Shaping a nanobody against the toxin RelE

The starting design is a nanobody that meets its target, the bacterial addiction module toxin RelE, with all three CDR loops and part of its framework.

Target sequence: MYSVLYTREAKESIGRLSLKKKRQIKAAVERIACNPAIGKYLTGDLKGLLSYRSGDYRIIYRIYHKEITVIIVTVAHRKDVYK

Starting nanobody: QVQLVESGGGLVQAGGSLRLSCAASGRTISGYDVGWFRQAPGKEREFVAVVEGGGGDTDYAHSVKGRFTISRDNAKNTVYLQMNSLKPEDTAVYYCAVINLIGPIGNRKYWGQGTQVTVSS

The predicted pose of the binder on its target:
Amino acid sequence: MYSVLYTREAKESIGRLSLKKKRQIKAAVERIACNPAIGKYLTGDLKGLLSYRSGDYRIIYRIYHKEITVIIVTVAHRKDVYK
Amino acid sequence: QVQLVESGGGLVQAGGSLRLSCAASGRTISGYDVGWFRQAPGKEREFVAVVEGGGGDTDYAHSVKGRFTISRDNAKNTVYLQMNSLKPEDTAVYYCAVINLIGPIGNRKYWGQGTQVTVSS
Repeated sequence: MYSVLYTREAKESIGRLSLKKKRQIKAAVERIACNPAIGKYLTGDLKGLLSYRSGDYRIIYRIYHKEITVIIVTVAHRKDVYK
Repeated sequence: QVQLVESGGGLVQAGGSLRLSCAASGRTISGYDVGWFRQAPGKEREFVAVVEGGGGDTDYAHSVKGRFTISRDNAKNTVYLQMNSLKPEDTAVYYCAVINLIGPIGNRKYWGQGTQVTVSS
């Protein structure tokens, strides 16, 4: 399993969630830690980042293979982009 | 600084089709979510469709689902909206927007200038 670290933005985004949604995100992060390749690579300016979907949320993260570490960059609700 | 130019709008009869294009310059948009929005006179701007940067997943407003298709061509730095079975209620100015999920909330969207779509009965 990869170690998991969170940016300040990710901690703040997760902190605003209900307990049920926090548990959902924790489960998704554990899946990422077990197999970081399950996300989809972003391109262009966002090259090097991955996106993983959990229900209505997307988890944006970066893999550091040498350090066996995943950094969770942000968690966004899918509907936030609709407004 | 990204610049977005929508094109492909015009006048079409109900039941017809149009294909909108959103061409980006100044910055590659391939990693970002890109959406289409529309604003009819006297109404608030509303979501139409989005194509996600990671893997190309799409979503649609209920009112257009099954009739509109969003797609992207990263080699051309362009996003399209294929609009079929058009109805008079689809009449609006259509805008594309590049959506950045990373960074301050106030800088999440960059908008184009819009293209007019008019659907006559």

Numbering is sequential along each chain, with no antibody scheme. Structures and outcomes alike are computer predictions, unconfirmed by experiment.

CDR1 lies against the target's Thr43 to Leu46 loop. The binder's Asp33, Glu52, Asp57 and Asp59 form salt bridges with a basic patch made of the target's Lys40, Arg53, Arg58 and Arg78. Framework Phe37 and Phe47 rest against target Tyr82, while CDR3 covers the target's Leu49, Ala76 and Val81. All changes below are in the binder.

Gly103Lys alters a CDR3 glycine with no stable target contact. Predicted engagement with the target intensifies, and this variant becomes the current lead. The lysine finds no lasting partner either, so contacts do not explain the gain.

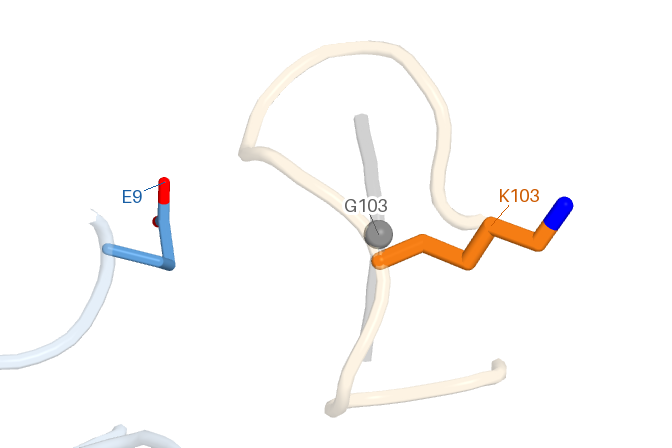
Gly103Lys near target Glu9, with the old side chain in gray, the new one in orange and target residues in blue. Each close-up shows one of several predicted models, with close polar atoms joined by dashes; only those that persist from model to model count as bonds in the text.

Tyr32Ser replaces a CDR1 ring that lies against target Asp45 and Leu46 and hydrogen bonds to Asp45. The change appears to compromise predicted binding. Serine only grazes Thr43, and although binder Gly31 gains a backbone hydrogen bond there, the small side chain probably cannot replace the ring's packing.

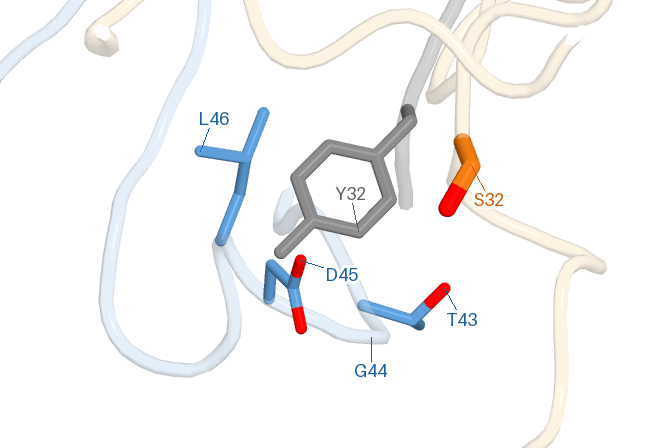
Tyr32Ser beside target Thr43, Gly44, Asp45 and Leu46.

Ile99Glu puts an acid where CDR3 rests on target Val81. Modelled binding decreases sharply. The variant has no reliable placement on the target, plausibly because a charge is costly to bury against valine.

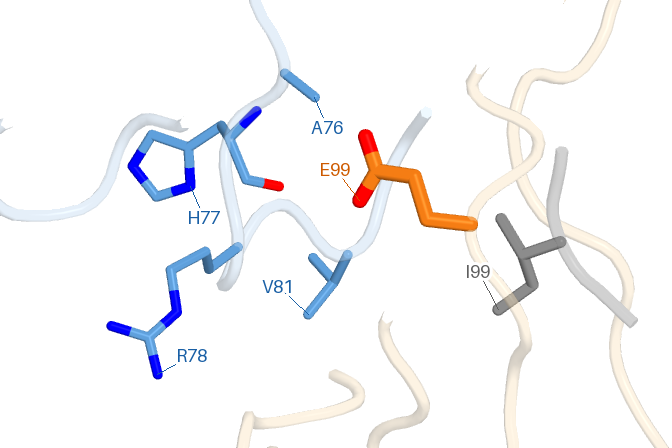
Ile99Glu with target Ala76, His77, Arg78 and Val81.

Gly53Lys+Leu101Glu changes a CDR2 glycine that brushes target Arg58 and a CDR3 leucine nestled against Arg58 and Ala76. The predicted binding verdict is much worse. No convincing complex emerges. Lysine may repel Arg58, or glutamate may spoil hydrophobic packing, but the two effects cannot be separated.

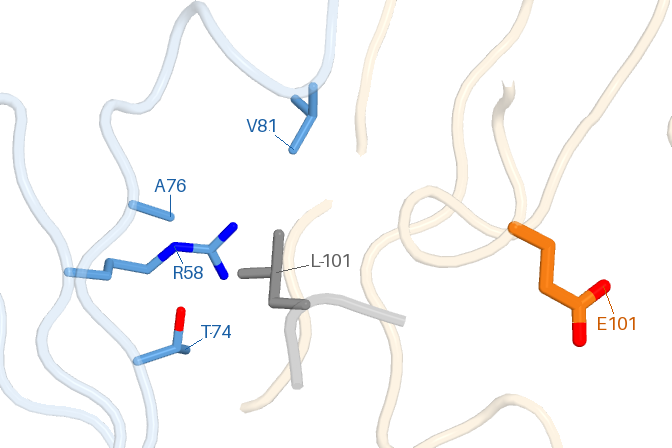
Leu101Glu, laid onto the earlier design's pose, with target Arg58, Thr74, Ala76 and Val81.

Ile105Lys replaces a CDR3 residue in only faint contact with target Glu9 and Arg16. Engagement likely intensifies in the model, and the current lead now carries Lys103 and Lys105. The new lysine forms a salt bridge with target Asp80, which presumably outweighs its closeness to the positive Arg16.

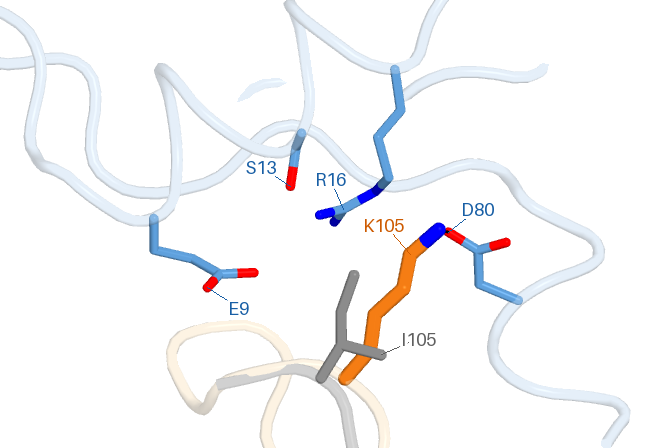
Ile105Lys among target Glu9, Ser13, Arg16 and Asp80.

Arg27His+Asn100Asp alters a CDR1 arginine that lies along target Asp45 in a salt bridge, and a CDR3 asparagine that grazes Leu46. The pair appears to compromise predicted binding severely. Histidine keeps contact with Asp45, with a hydrogen bond in place of the salt bridge, while Asp100 still only grazes Leu46. Binder Tyr32 loses its hydrogen bond to Asp45, and new bonds to target Thr43 and Lys40 evidently do not compensate.

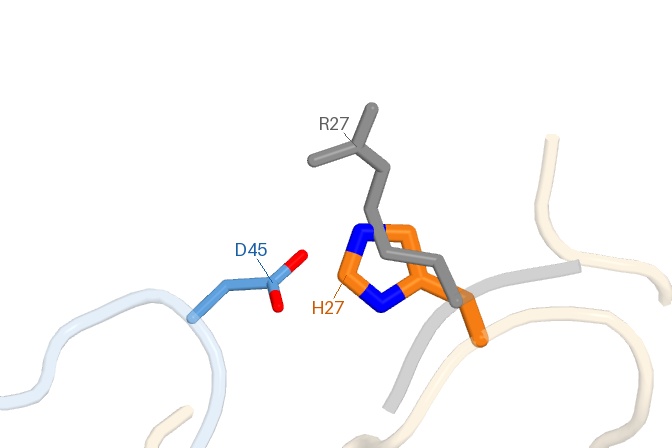
Arg27His, from the paired variant, beside target Asp45.

Arg27His alone tests the same arginine paired with target Asp45. Modelled binding decreases, though less than with both changes. Again the salt bridge gives way to a hydrogen bond and Tyr32 loses its own, suggesting that a mostly neutral histidine suits this acid less well.

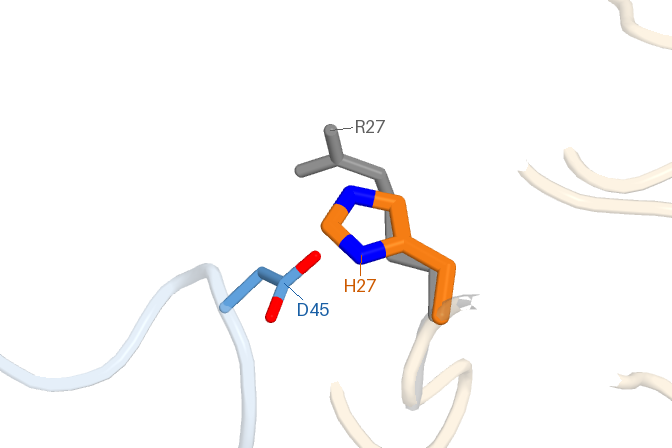
Arg27His as a single change beside target Asp45.

Asn100Asp alone changes the residue skimming target Leu46. The predicted verdict is worse. The contact stays just as faint and offers no explanation, but each half of the earlier pair is evidently unfavorable in this background.

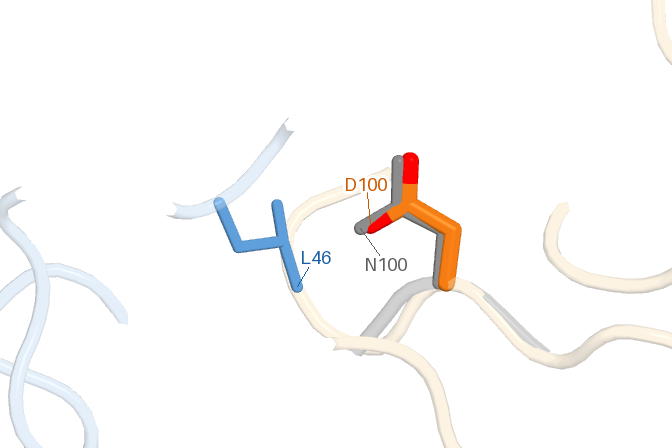
Asn100Asp next to target Leu46.

Leu101Phe enlarges a leucine that, in the current lead, sits on target Ala76 and makes a backbone hydrogen bond to Thr74. Predicted engagement fades greatly. The ring lies instead against Leu42, Leu46, Arg58 and Ile60, the Thr74 bond disappears, and binder Ile102 loses its packing on target Val73. The extra bulk probably displaces CDR3 from the target strand, so touching more residues need not mean a better fit.

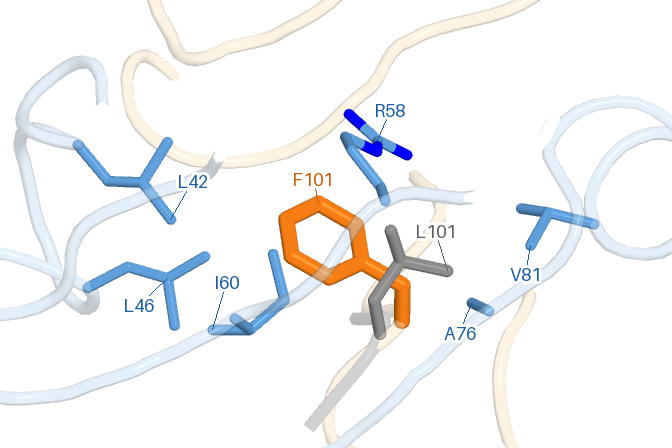
Leu101Phe with target Leu42, Leu46, Arg58, Ile60, Ala76 and Val81.

Tyr32Met returns to the ring that covers target Asp45 and Leu46 and hydrogen bonds to Asp45. It appears to weaken predicted binding greatly. Methionine still touches Asp45 but gives up the hydrogen bond and Leu46, despite nearby backbone bonds gained to Thr43. As with serine, the loss suggests that tyrosine's ring and hydroxyl suit this loop.

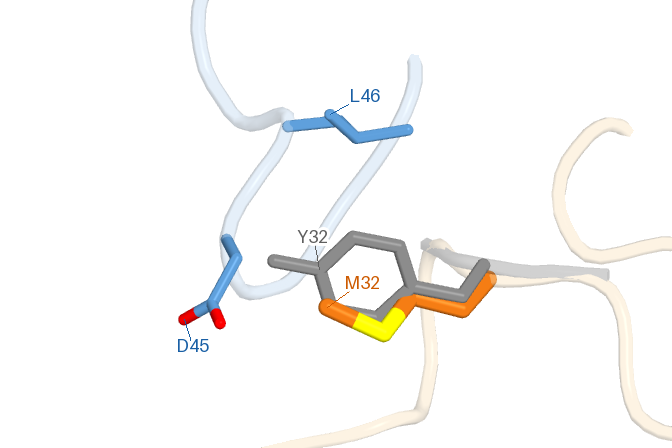
Tyr32Met against target Asp45 and Leu46.

Glu52Ile removes a CDR2 acid that bridges target Arg53, Arg58 and Arg78. Modelled binding decreases sharply. The binder's position becomes uncertain, most likely because isoleucine offers the clustered arginines no countercharge.

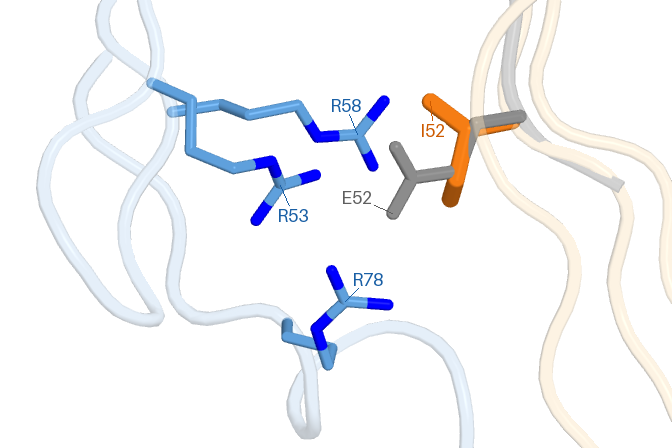
Glu52Ile, laid onto the earlier design's pose, with target Arg53, Arg58 and Arg78.

Asn100Asp+Ile102Ser changes the asparagine grazing target Leu46 and a CDR3 isoleucine pressed against Leu46, Leu49 and Val73. The predicted verdict is an improvement, and both changes join the current lead. Asp100 stays marginal, and Ser102 only skims the hydrophobic patch. Elsewhere, binder Thr28 gains backbone hydrogen bonds with target Asp45 and Leu101 settles against Arg58, while Tyr32 loses its hydrogen bond. Since Asn100Asp alone fares worse, serine seems to make the difference, perhaps by letting the loops reseat, though it is never tested without Asp100.

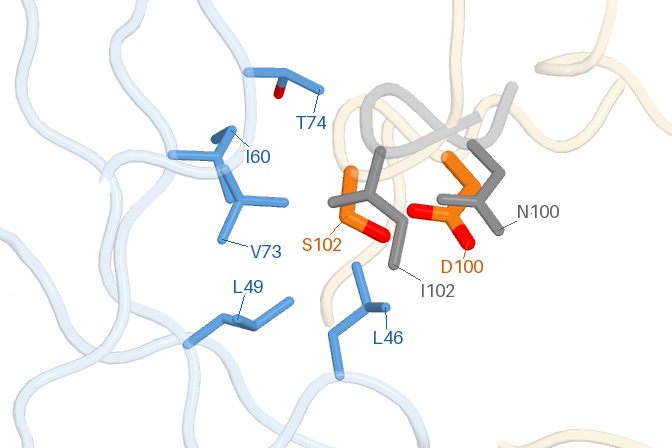
Asn100Asp+Ile102Ser with target Leu46, Leu49, Ile60, Val73 and Thr74.

Asp100Lys+Ser102Ile revisits these two residues, both lightly touching the target around Leu46. Predicted engagement fades greatly. No dependable arrangement is found. Earlier leads tolerate Ile102, which casts suspicion on a lysine near this hydrophobic and basic surface, but that change is not isolated.

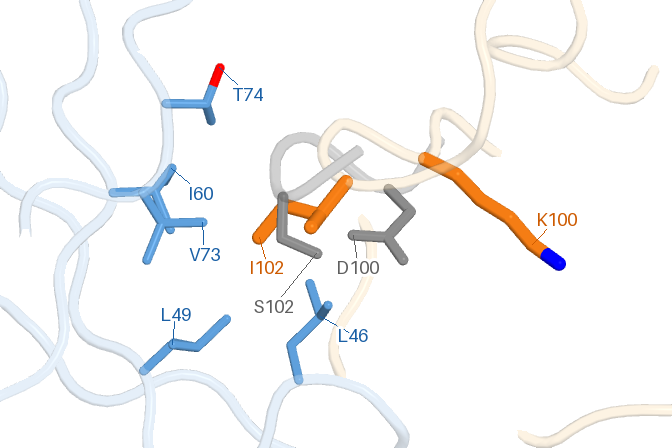
Asp100Lys+Ser102Ile with target Leu46, Leu49, Ile60, Val73 and Thr74.

Ser30Tyr+Pro104Tyr replaces a CDR1 serine that hydrogen bonds to target Thr43 and the Gly44 backbone, and a CDR3 proline resting on Glu9. The pair appears to compromise predicted binding severely. Tyr104 keeps the Glu9 contact and adds a hydrogen bond to Arg16. Tyr30 leans on Thr43 without serine's bonds, and binder Thr28 loses its hold on Gly44 and Asp45. Crowding of CDR1 is a plausible cause, though either change could contribute.

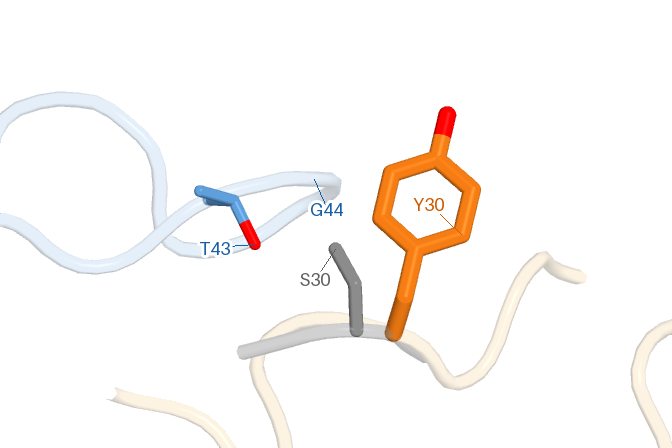
Ser30Tyr beside target Thr43 and Gly44.

Arg27Lys+Tyr32Asp alters two CDR1 residues that lie on target Asp45, with the tyrosine also covering Leu46. Modelled binding decreases sharply. Neither replacement keeps a stable contact, and CDR3 loses packing against target Arg58, Glu9 and Asp80. Asp32 may be repelled by Asp45, but its share of the loss is unknown.

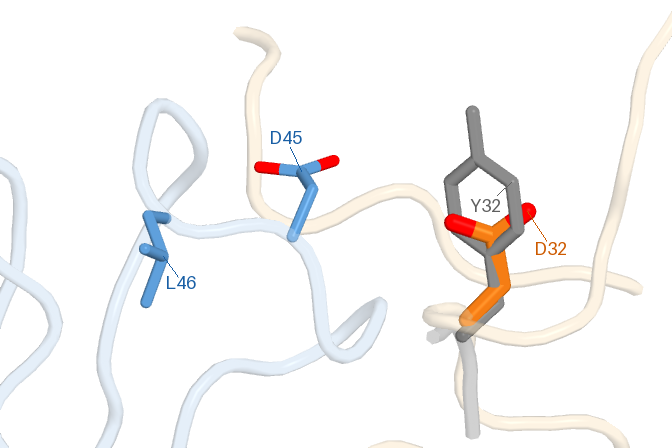
Tyr32Asp near target Asp45 and Leu46.

Gly53Pro stiffens CDR2 where glycine brushes target Leu42 and Arg58. The predicted verdict is roughly steady, and the current lead is kept. Proline rests against Leu42, so there seems to be room for it, with no clear benefit.

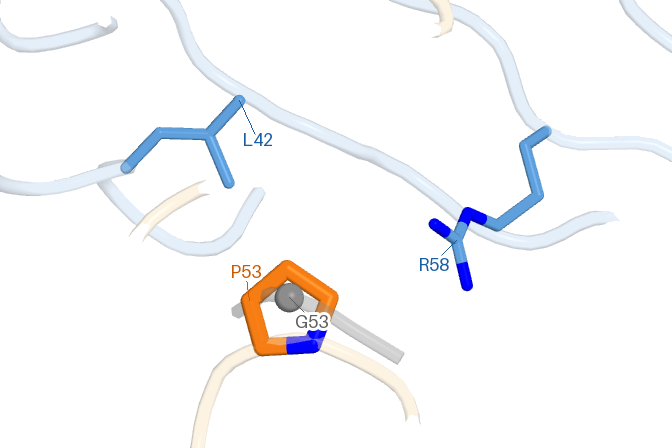
Gly53Pro with target Leu42 and Arg58.

The best design overall carries Asn100Asp+Ile102Ser+Gly103Lys+Ile105Lys, all in CDR3. Its predicted binding is far better than that of the start, and its interface is modelled with confidence.

Final nanobody: QVQLVESGGGLVQAGGSLRLSCAASGRTISGYDVGWFRQAPGKEREFVAVVEGGGGDTDYAHSVKGRFTISRDNAKNTVYLQMNSLKPEDTAVYYCAVIDLSKPKGNRKYWGQGTQVTVSS

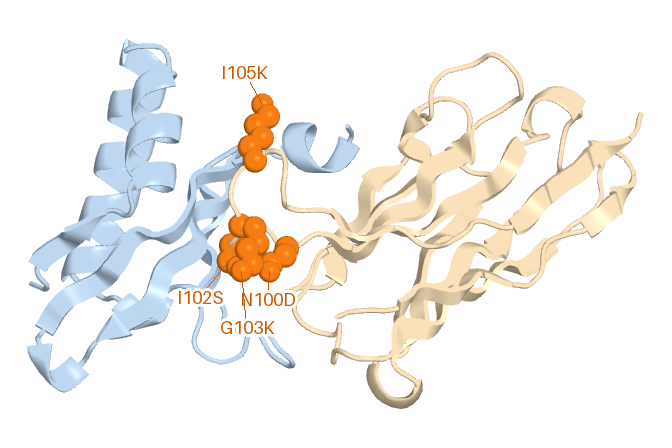
The whole final complex, with the target in pale blue, the binder in pale orange and side chains that differ from the start as orange spheres.

The predictions favor a binder that matches each region of RelE in charge and size. The target's Arg53, Arg58 and Arg78 call for acids, above all Glu52, accompanied by Asp33 and Asp59. Target Asp80 suits positive residues, with Lys105 and Arg108 forming salt bridges to it. Lys103 is also favored, for reasons the contacts do not reveal.

On the target's Thr43 to Leu46 loop, the favored CDR1 keeps Arg27, a small hydrogen bonding Ser30 and an aromatic Tyr32, with the Thr28 backbone close to Asp45. Hydrophobic packing comes from Ile99 on target Val81, Leu101 against Arg58 and Ile60, and Phe37 and Phe47 on Tyr82. A small Ser102 is favored together with Asp100.

The predictions argue against a charge at binder position 99, a larger ring at 101, loss of the acid at 52, histidine at 27, and the tested replacements for Tyr32. They also caution against judging a change only in isolation, since Asp100 is unfavorable alone yet belongs to the best design.